Reshaping a minibinder for a MerR family regulator

The surface this binder covers is a patchwork of loops, short strands and the beginning of a helix, with hydrophobic side chains lying among lysines, arginines and asparagines. It belongs to a MerR family transcriptional regulator from Bacteroidota, and the sequence shown may be just one domain of that protein.

Target sequence: MSNNFVHSSNKTTPSVPYKEVNEDHLKVYYPIGEVAEMLGVNVSLIRYWENEFDALKPVRNKKGNRFFTRNDLEYLRRIHQLVKVQGYTLDGAKKFLEESEQEWKRKQQLVQRLENIRAELQNLKRSLQL

The starting design is a 76-residue minibinder, mostly helical, that opens with a long run of aspartates.

Starting sequence: DDDDDDDDDDDDQEEFFFEIGMKLLGPDARLSPKEARELYADPAAFYRKYGGDNPRKAALFRRGFLRARARVEAEQ

Predicted structure:
């Protein structure tokens, strides 16, 4: 029998879902060590991703320590999902995130156009009621 | 280490919070409407709730955030 029974945490704790933490428990900013723990990766990998992904711009204190906002953390989670879970190459992940940002912008424009159309239809409806 | 944050003088810490404030005022801040109302109403209380229970840092966060808000409003 191996003495290598892992500590009592061998409970089947489901992987922490991305949405487990509700809004009231989120911090405003996170030091790099905490981010590494949350993602289950080494700090060195986060530094590597910062250098590779231009959109990842954590705030630095005077000593140069990195602090990540919620937006930075979300961007890191997307990198992690693409590279470590879905098996994208680094260049593939960069391209995907660039395209997703453009697609998001296009979706925002479409949502705004749909809202404008909805408002026009409601104005027409009010006019006909008169 | 936590000690590194405590080593910063007040001017450096306020400047860091100014930069955090600029990101919190940006389009990608990811604040709920409730959190945004709390931040604008009382930034020091907001810091205590979401940033940590340190009165010195809460006061410096307020000063940095108010500077960021003034900067953004001047650019409007």
């Amino acid at each position: 029998m191996s003495n290598n029974f892992v500590h009592s945490s061998n409970k089947t704790t489901p992987s922490v879902p991305y949405k487990e933490v509700n809004e009231d428990h989120l911090k405003v900013y996170y030091p790099i060590g905490e981010v590494a723990e949350m993602l289950g990766v080494n700090v060195s990998l986060i530094r590597y991703w910062e250098n590779e992904f231009d959109a990842l711009k954590p705030v630095r204190n005077k000593k140069g320590n990195r602090f990540f906002t919620r937006n930075d953390l979300e961007y890191l989670r997307r990198i992690h999902q693409l590279v470590k879970v879905q098996g994208y190459t680094l260049d593939g992940a960069k391209k995907f995130l660039e395209e997703s940002e453009q697609e998001w912008k296009r979706k925002q424009q479409l949502v705004q156009r749909l809202e404008n159309i909805r408002a026009e239809l409601q104005n027409l409806k009010r006019s006909l009621q008169l | 280490d936590d000690d590194d944050d405590d080593d910063d003088d007040d001017d450096d810490q306020e400047e860091f919070f100014f930069e955090i404030g600029m990101k919190l005022l940006g389009p990608d801040a990811r604040l709920s409407p409730k959190e945004a109302r709390e931040l604008y109403a009382d930034p020091a209380a907001f810091y205590r709730k979401y940033g940590g229970d340190n009165p010195r840092k809460a006061a410096l966060f307020r000063r940095g955030f108010l500077r960021a808000r003034a900067r953004v409003e001047a650019e409007q």

All structures and binding changes here come from computation, and none is measured. At the outset, the binder's first helix lies across target Y29, V59 and F67. The loop after it reaches target R70 and N71, the third helix meets V28 and Y29, and the acidic tail runs past K62 and K63. Each round tests an edit against the parent sequence, meaning the best design so far.

Round 1 changes D to Q at position 12, which on a quick pass seems to hurt predicted binding. In the parent sequence, D12 sits in the first helix, resting against target K62 and forming a salt bridge with it. Glutamine stays polar but gives up the negative charge. The variant cannot be placed on the target with confidence, so its contacts are unknown, though the missing attraction to the lysine is a plausible cause. D12 stays.

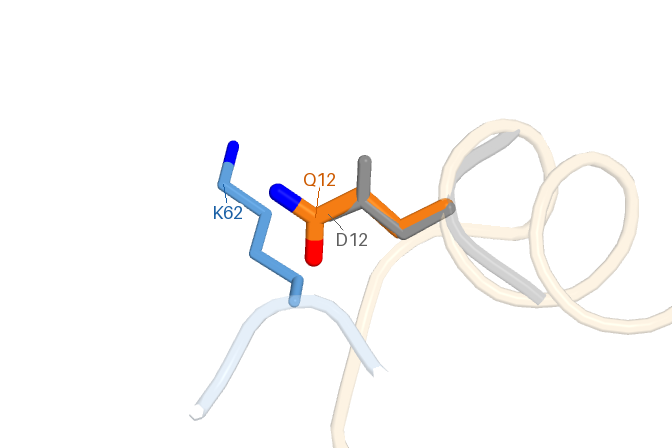
D to Q at position 12 near target K62, with the variant overlaid on the earlier pose, the old side chain in gray, the new one in orange and the target in blue. Here and below, any dashes link polar atoms that lie close in one sampled model; the text follows the consensus of the predictions, so the two can differ.

In round 2, D to Q at position 28 is predicted to bind about the same as the parent sequence. This loop aspartate leans on target N71. With glutamine, the binder shifts and the side chain only grazes N71 and W104. Neither the charge nor the snug contact appears to count for much here, and the edit is set aside.

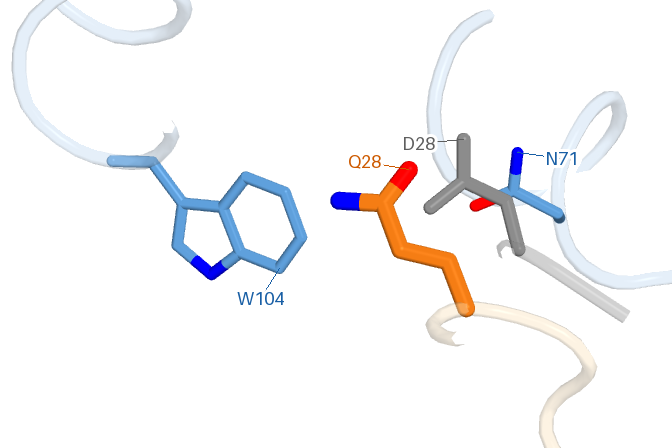
D to Q at position 28, with target N71 and W104.

Round 3 checks A to V at position 29, and the modelled result looks like a downgrade. The alanine, in the same loop, just brushes target R70, while valine finds no lasting contact. The binder moves, its L24 leaves target V28, and its Y47 loses a hydrogen bond to target Y29. A branched side chain may fit this loop poorly and unsettle the neighboring helices. Alanine remains.

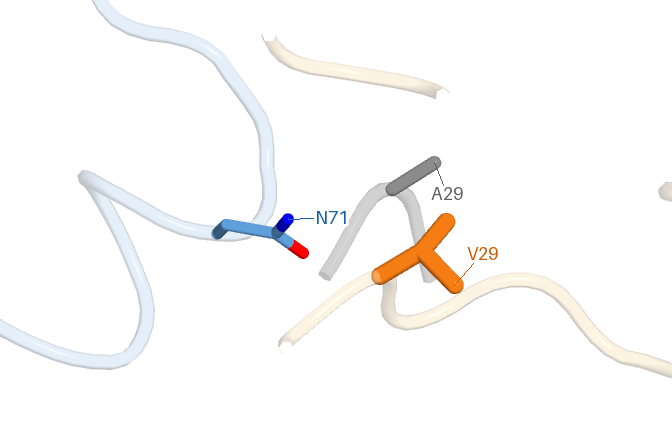
A to V at position 29, with target N71.

For round 4, F to Y at position 17, the predicted outcome is a loss of affinity. Both rings sit against target Y29 from the first helix, and the added hydroxyl gains no hydrogen bond to the target in this model. Elsewhere, binder L24 again loses target V28 and binder Y47 loses its bond to Y29. Those losses may account for the result, although the contacts don't show why a hydroxyl would cause them. The edit is dropped.

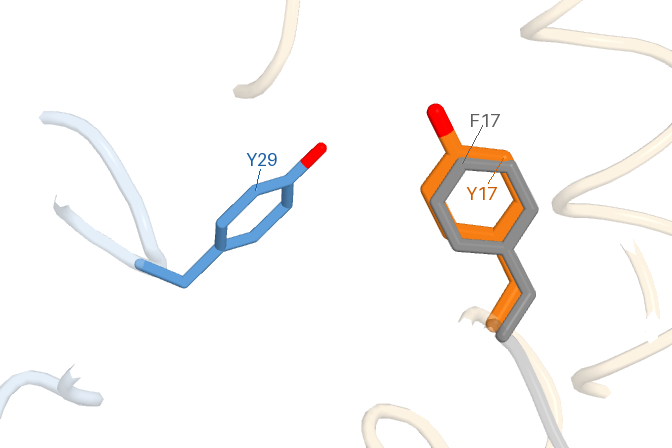
F to Y at position 17, with target Y29.

In round 5, F to L at position 16 leaves predicted binding about as it is. F16 spreads from the first helix over target Y29, V59, R60, N61 and F67. Leucine, in a shifted pose, keeps V59, N61 and F67. A sizeable hydrophobic side chain apparently covers enough of this patch even without a ring. With nothing gained, the parent sequence keeps F16.

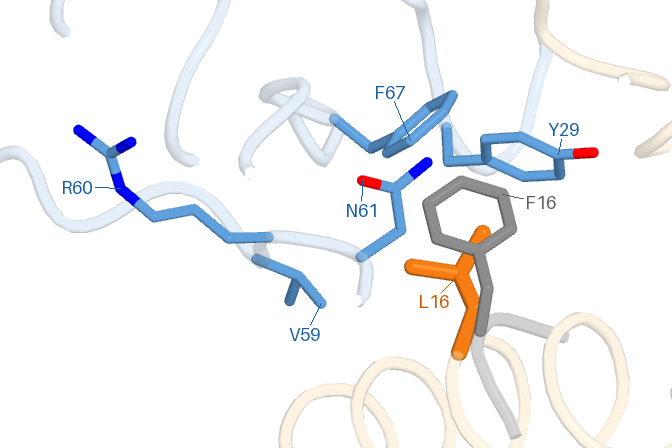
F to L at position 16, with target Y29, V59, R60, N61 and F67.

Here is what R to M at position 30 does in round 6: it raises predicted affinity. The loop arginine lies along target R70 and N71, with a hydrogen bond to N71 and another from its backbone to R70. Methionine gives up the bond to N71, keeps the rest and also packs against target E74. The likely benefit is that a flexible, neutral chain can lie along these residues without putting a positive charge beside R70. This variant becomes the parent sequence.

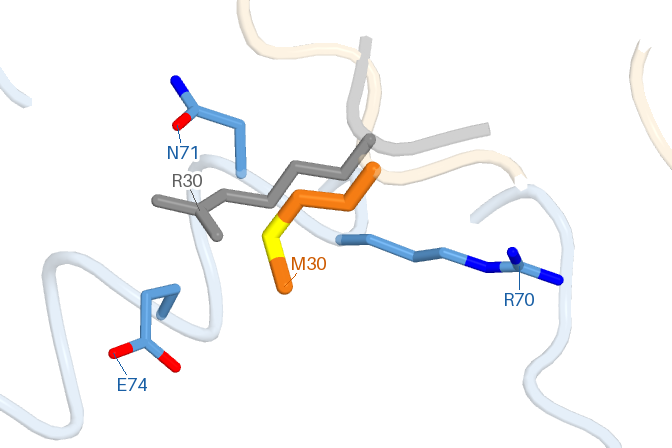
R to M at position 30, with target R70, N71 and E74.

Round 7 brings D to L at position 8, which seems to help binding in the model. The aspartate, out in the tail, has no stable partner on the target. Leucine settles against target N61 and K63, while binder F16 slips off target R60. A lysine has a long hydrocarbon stem beneath its charge, and covering that stem probably gives the tail a useful foothold. L8 joins M30 in the parent sequence.

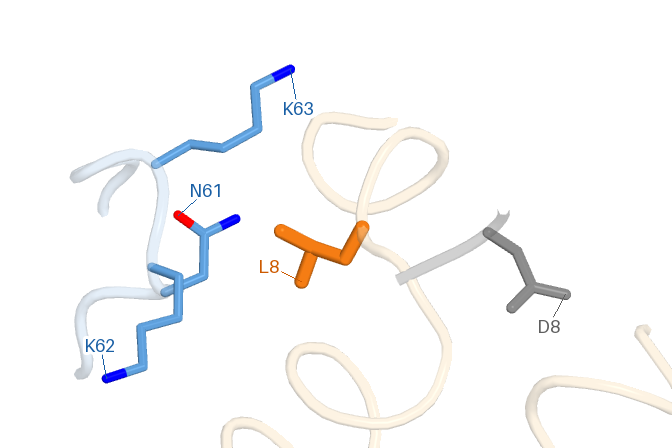
D to L at position 8 among target N61, K62 and K63, with the old binder overlaid on the new pose.

Relative to that parent sequence, round 8's Y to P at position 50 is predicted to bind far worse. Y50, in the third helix, packs against target V28 and shares a backbone-to-backbone hydrogen bond with it. Proline does neither and only skims target K27, and binder Y47 stops packing against target Y29. Proline lacks an amide hydrogen and tends to disrupt helices, so the damage probably involves the local backbone as well as the missing ring. The edit is discarded.

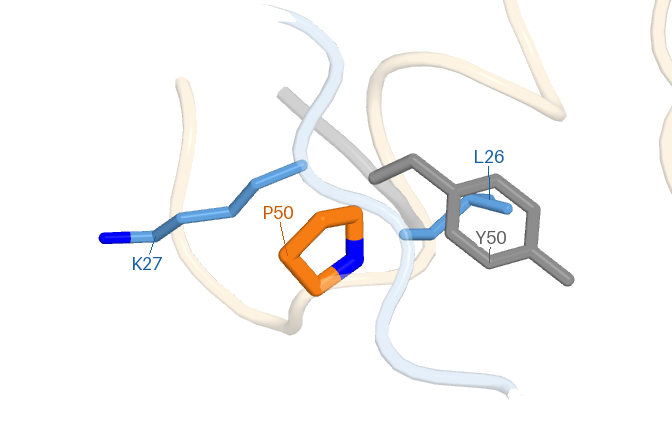
Y to P at position 50 near target L26 and K27, with the old binder overlaid on the new pose.

Round 9 checks D to E at position 12, and computationally it looks like a wash. In the current parent sequence, D12 touches target K62 without a salt bridge, and glutamate does likewise. Taken with round 1, this suggests that a negative charge near the lysine matters more than exact reach, though the two edits are tested in different backgrounds. Aspartate is retained.

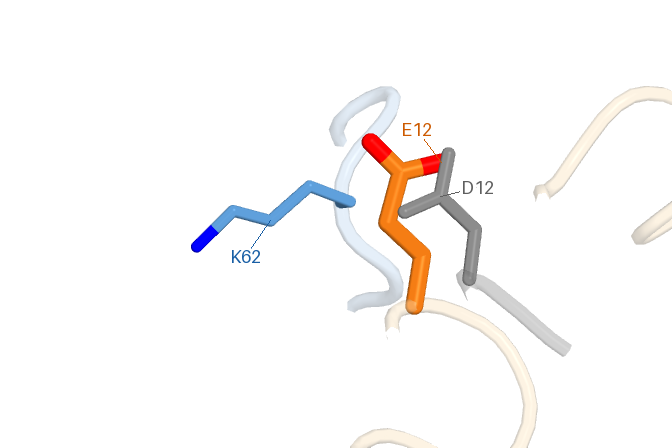
D to E at position 12, with target K62.

Round 10 is G to Q at position 51, and the prediction is a gain of affinity. The glycine in the third helix has no persistent contact with the target. Glutamine packs against target K27 and Y29 and hydrogen bonds to the backbone of V28 and Y29, while binder Y50 gives up its own backbone bond to V28. A side-chain amide can both donate and accept hydrogen bonds, which suits an exposed stretch of backbone and probably more than repays that loss. Q51 is carried forward with L8 and M30.

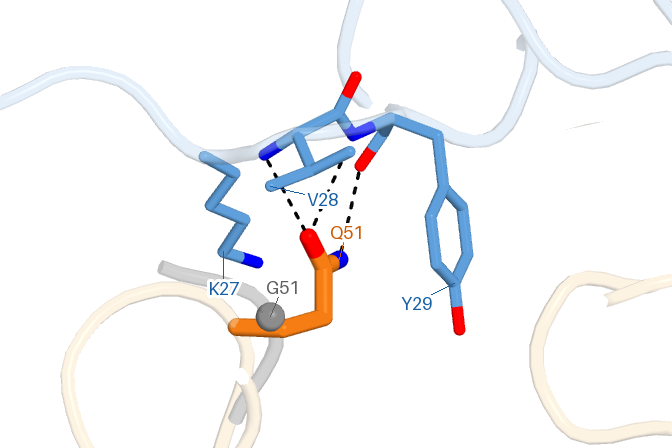
G to Q at position 51, with target K27, V28 and Y29.

In round 11, F to A at position 16 weakens predicted binding. Phenylalanine here covers target Y29, V59, N61 and F67, whereas alanine reaches only F67. The pose shifts and other binder residues pick up contacts: D12 bonds to the backbone of target K62, I20 meets target F67, and K23 forms a salt bridge with target D72. These evidently fall short. Since leucine is tolerated in round 5, the position seems to need hydrophobic bulk. F16 stays.

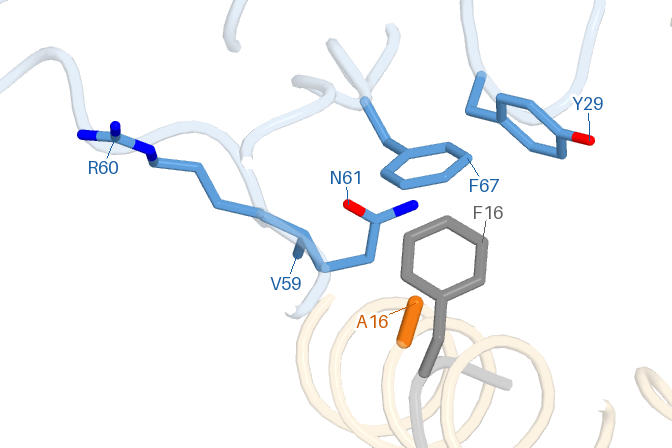
F to A at position 16, with target Y29, V59, R60, N61 and F67.

What does I to L at position 20 do in round 12? It keeps predicted affinity roughly unchanged. From the first helix, isoleucine touches target Y29 and V59, while leucine touches V28 and Y29. Binder F16 regains target R60, and binder K23 trades packing on target T69 for a salt bridge with D72. This looks like an even exchange between similar hydrophobic side chains, and I20 is kept.

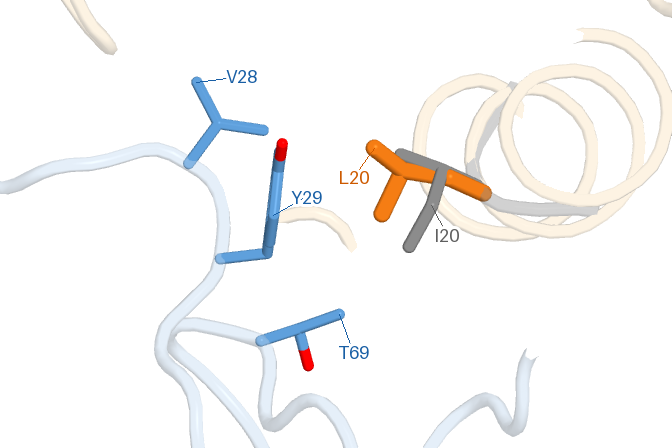
I to L at position 20 with target V28, Y29 and T69, the old binder overlaid on the new pose.

A quick pass on round 13, D to L at position 3, suggests no real change in predicted binding. The aspartate near the tip of the tail hardly reaches target N65. The leucine variant hydrogen bonds to N65, but through its backbone, so the hydrophobic side chain seems to find nothing useful to cover. The parent sequence is unchanged.

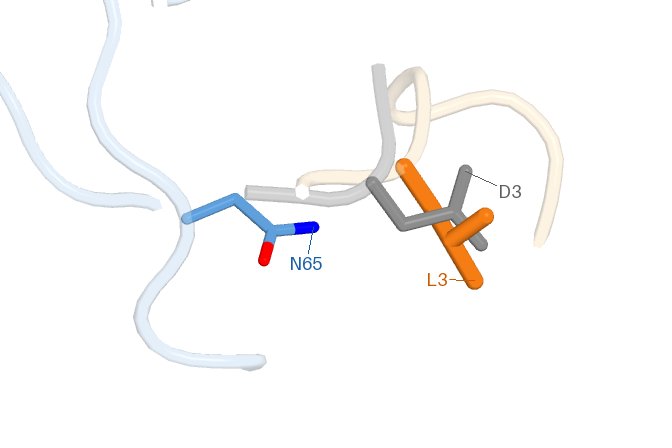
D to L at position 3, with target N65.

Round 14 returns to F to Y at position 17, which is now predicted to bind about as well as the parent sequence. Tyrosine keeps the packing against target Y29 and this time adds a hydrogen bond to it, while binder Y47 stops packing there. The gain and loss may cancel. The contrast with round 4 shows that an edit's effect can depend on the surrounding sequence, but in neither setting does tyrosine beat F17, which stays.

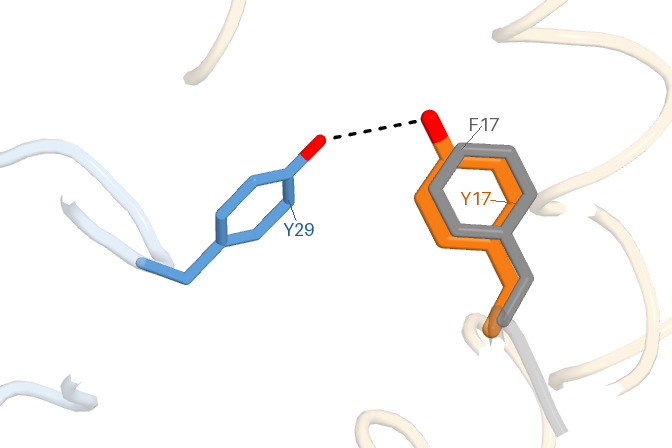
F to Y at position 17, with target Y29.

Checked in round 15, D to E at position 3 comes out about even in the model. The faint contact with target N65 disappears, and the neighboring binder D4 makes a backbone hydrogen bond to N65 instead. As in round 13, the side chain here appears to matter little, and the edit is not adopted.

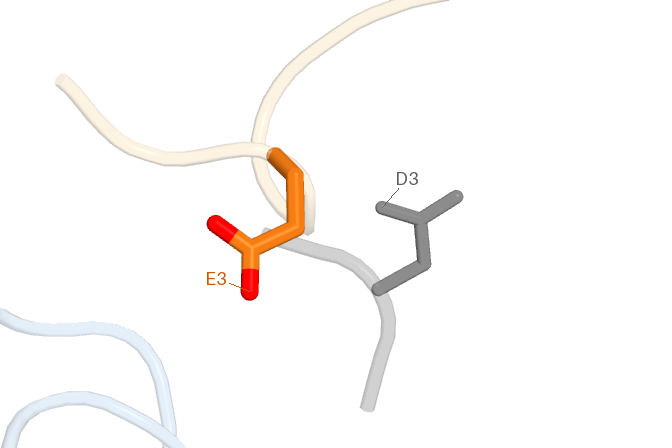
D to E at position 3, with the old binder overlaid on the new pose and no target residue close enough to draw.

For D to L at position 6, in round 16, the predicted outcome is essentially no change in affinity. D6 forms a salt bridge from the tail to target K63, and leucine only grazes that lysine. The bridge appears dispensable, perhaps because it is exposed to water and other aspartates lie nearby. D6 remains.

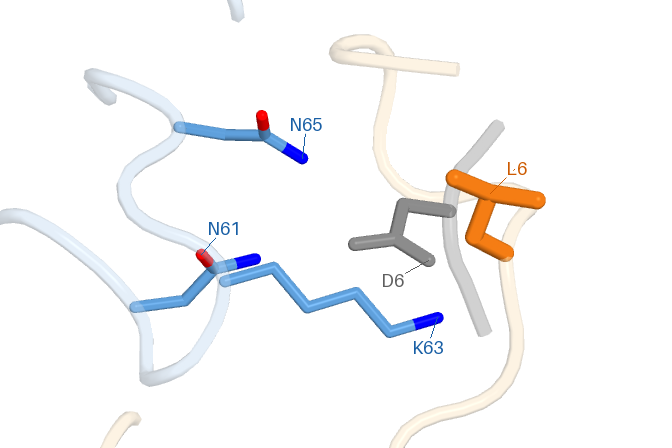
D to L at position 6, with target N61, K63 and N65.

In round 17, D to L at position 1 leaves modelled binding much as it was. Neither residue holds a contact with the target from the very tip of the tail. A hydrophobic side chain presumably helps only where it has a surface to lie against, and this one is not kept.

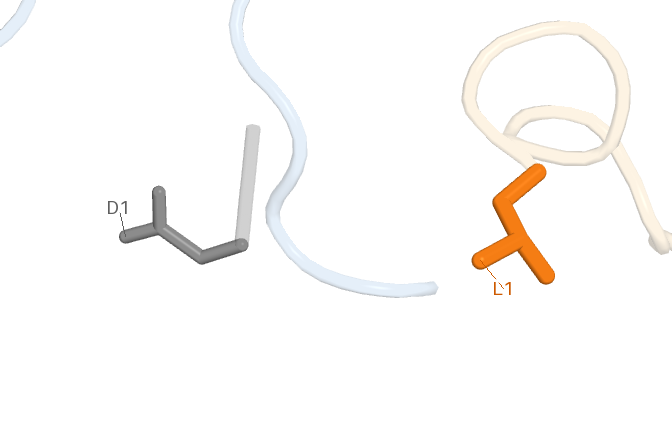
D to L at position 1, with the old binder overlaid on the new pose and no target residue within drawing range.

Round 18 takes K to F at position 49, which keeps predicted affinity about level. The lysine, in the third helix, scarcely meets target H25. Phenylalanine packs against target V6 and H25 and makes a backbone hydrogen bond to H25, while binder D2 comes to rest on target N65. The contacts don't explain why these additions bring no benefit. K49 stays.

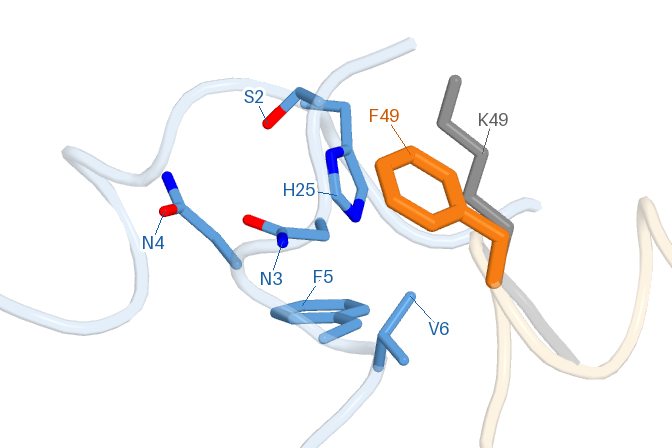
K to F at position 49 with target S2, N3, N4, F5, V6 and H25, the old binder overlaid on the new pose.

The best design overall is the one from round 10, combining R to M at position 30, D to L at position 8 and G to Q at position 51. It is predicted to bind far better than the starting design, and its interface is modelled with confidence.

Final sequence: DDDDDDDLDDDDQEEFFFEIGMKLLGPDAMLSPKEARELYADPAAFYRKYQGDNPRKAALFRRGFLRARARVEAEQ

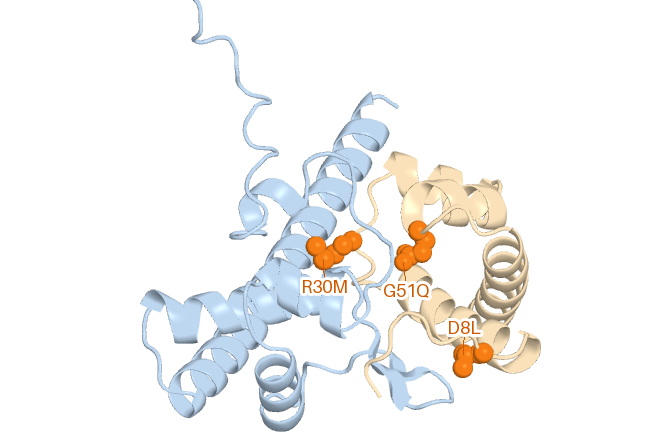
The final complex, with the target in pale blue, the binder in pale orange and the side chains that differ from the start as orange spheres.

For this target, the predictions favor a hydrophobic center over V28, Y29, V59 and F67. On the binder, that means a bulky side chain at position 16, phenylalanine at 17 and isoleucine or leucine at 20, with the untested L24, F46 and Y47 alongside. Around that center they favor glutamine at 51 to bond with the backbone of target V28 and Y29, methionine at 30 along target R70, N71 and E74, leucine at 8 against target N61 and K63, and an acidic residue at 12 beside target K62.

They disfavor proline in place of binder Y50, alanine at 16, valine at 29 and trading the charge at 12 for glutamine. Tyrosine at 17 is neutral at best, and the edits tried at binder positions 1, 3, 6, 28 and 49 offer no predicted advantage, even when they add contacts.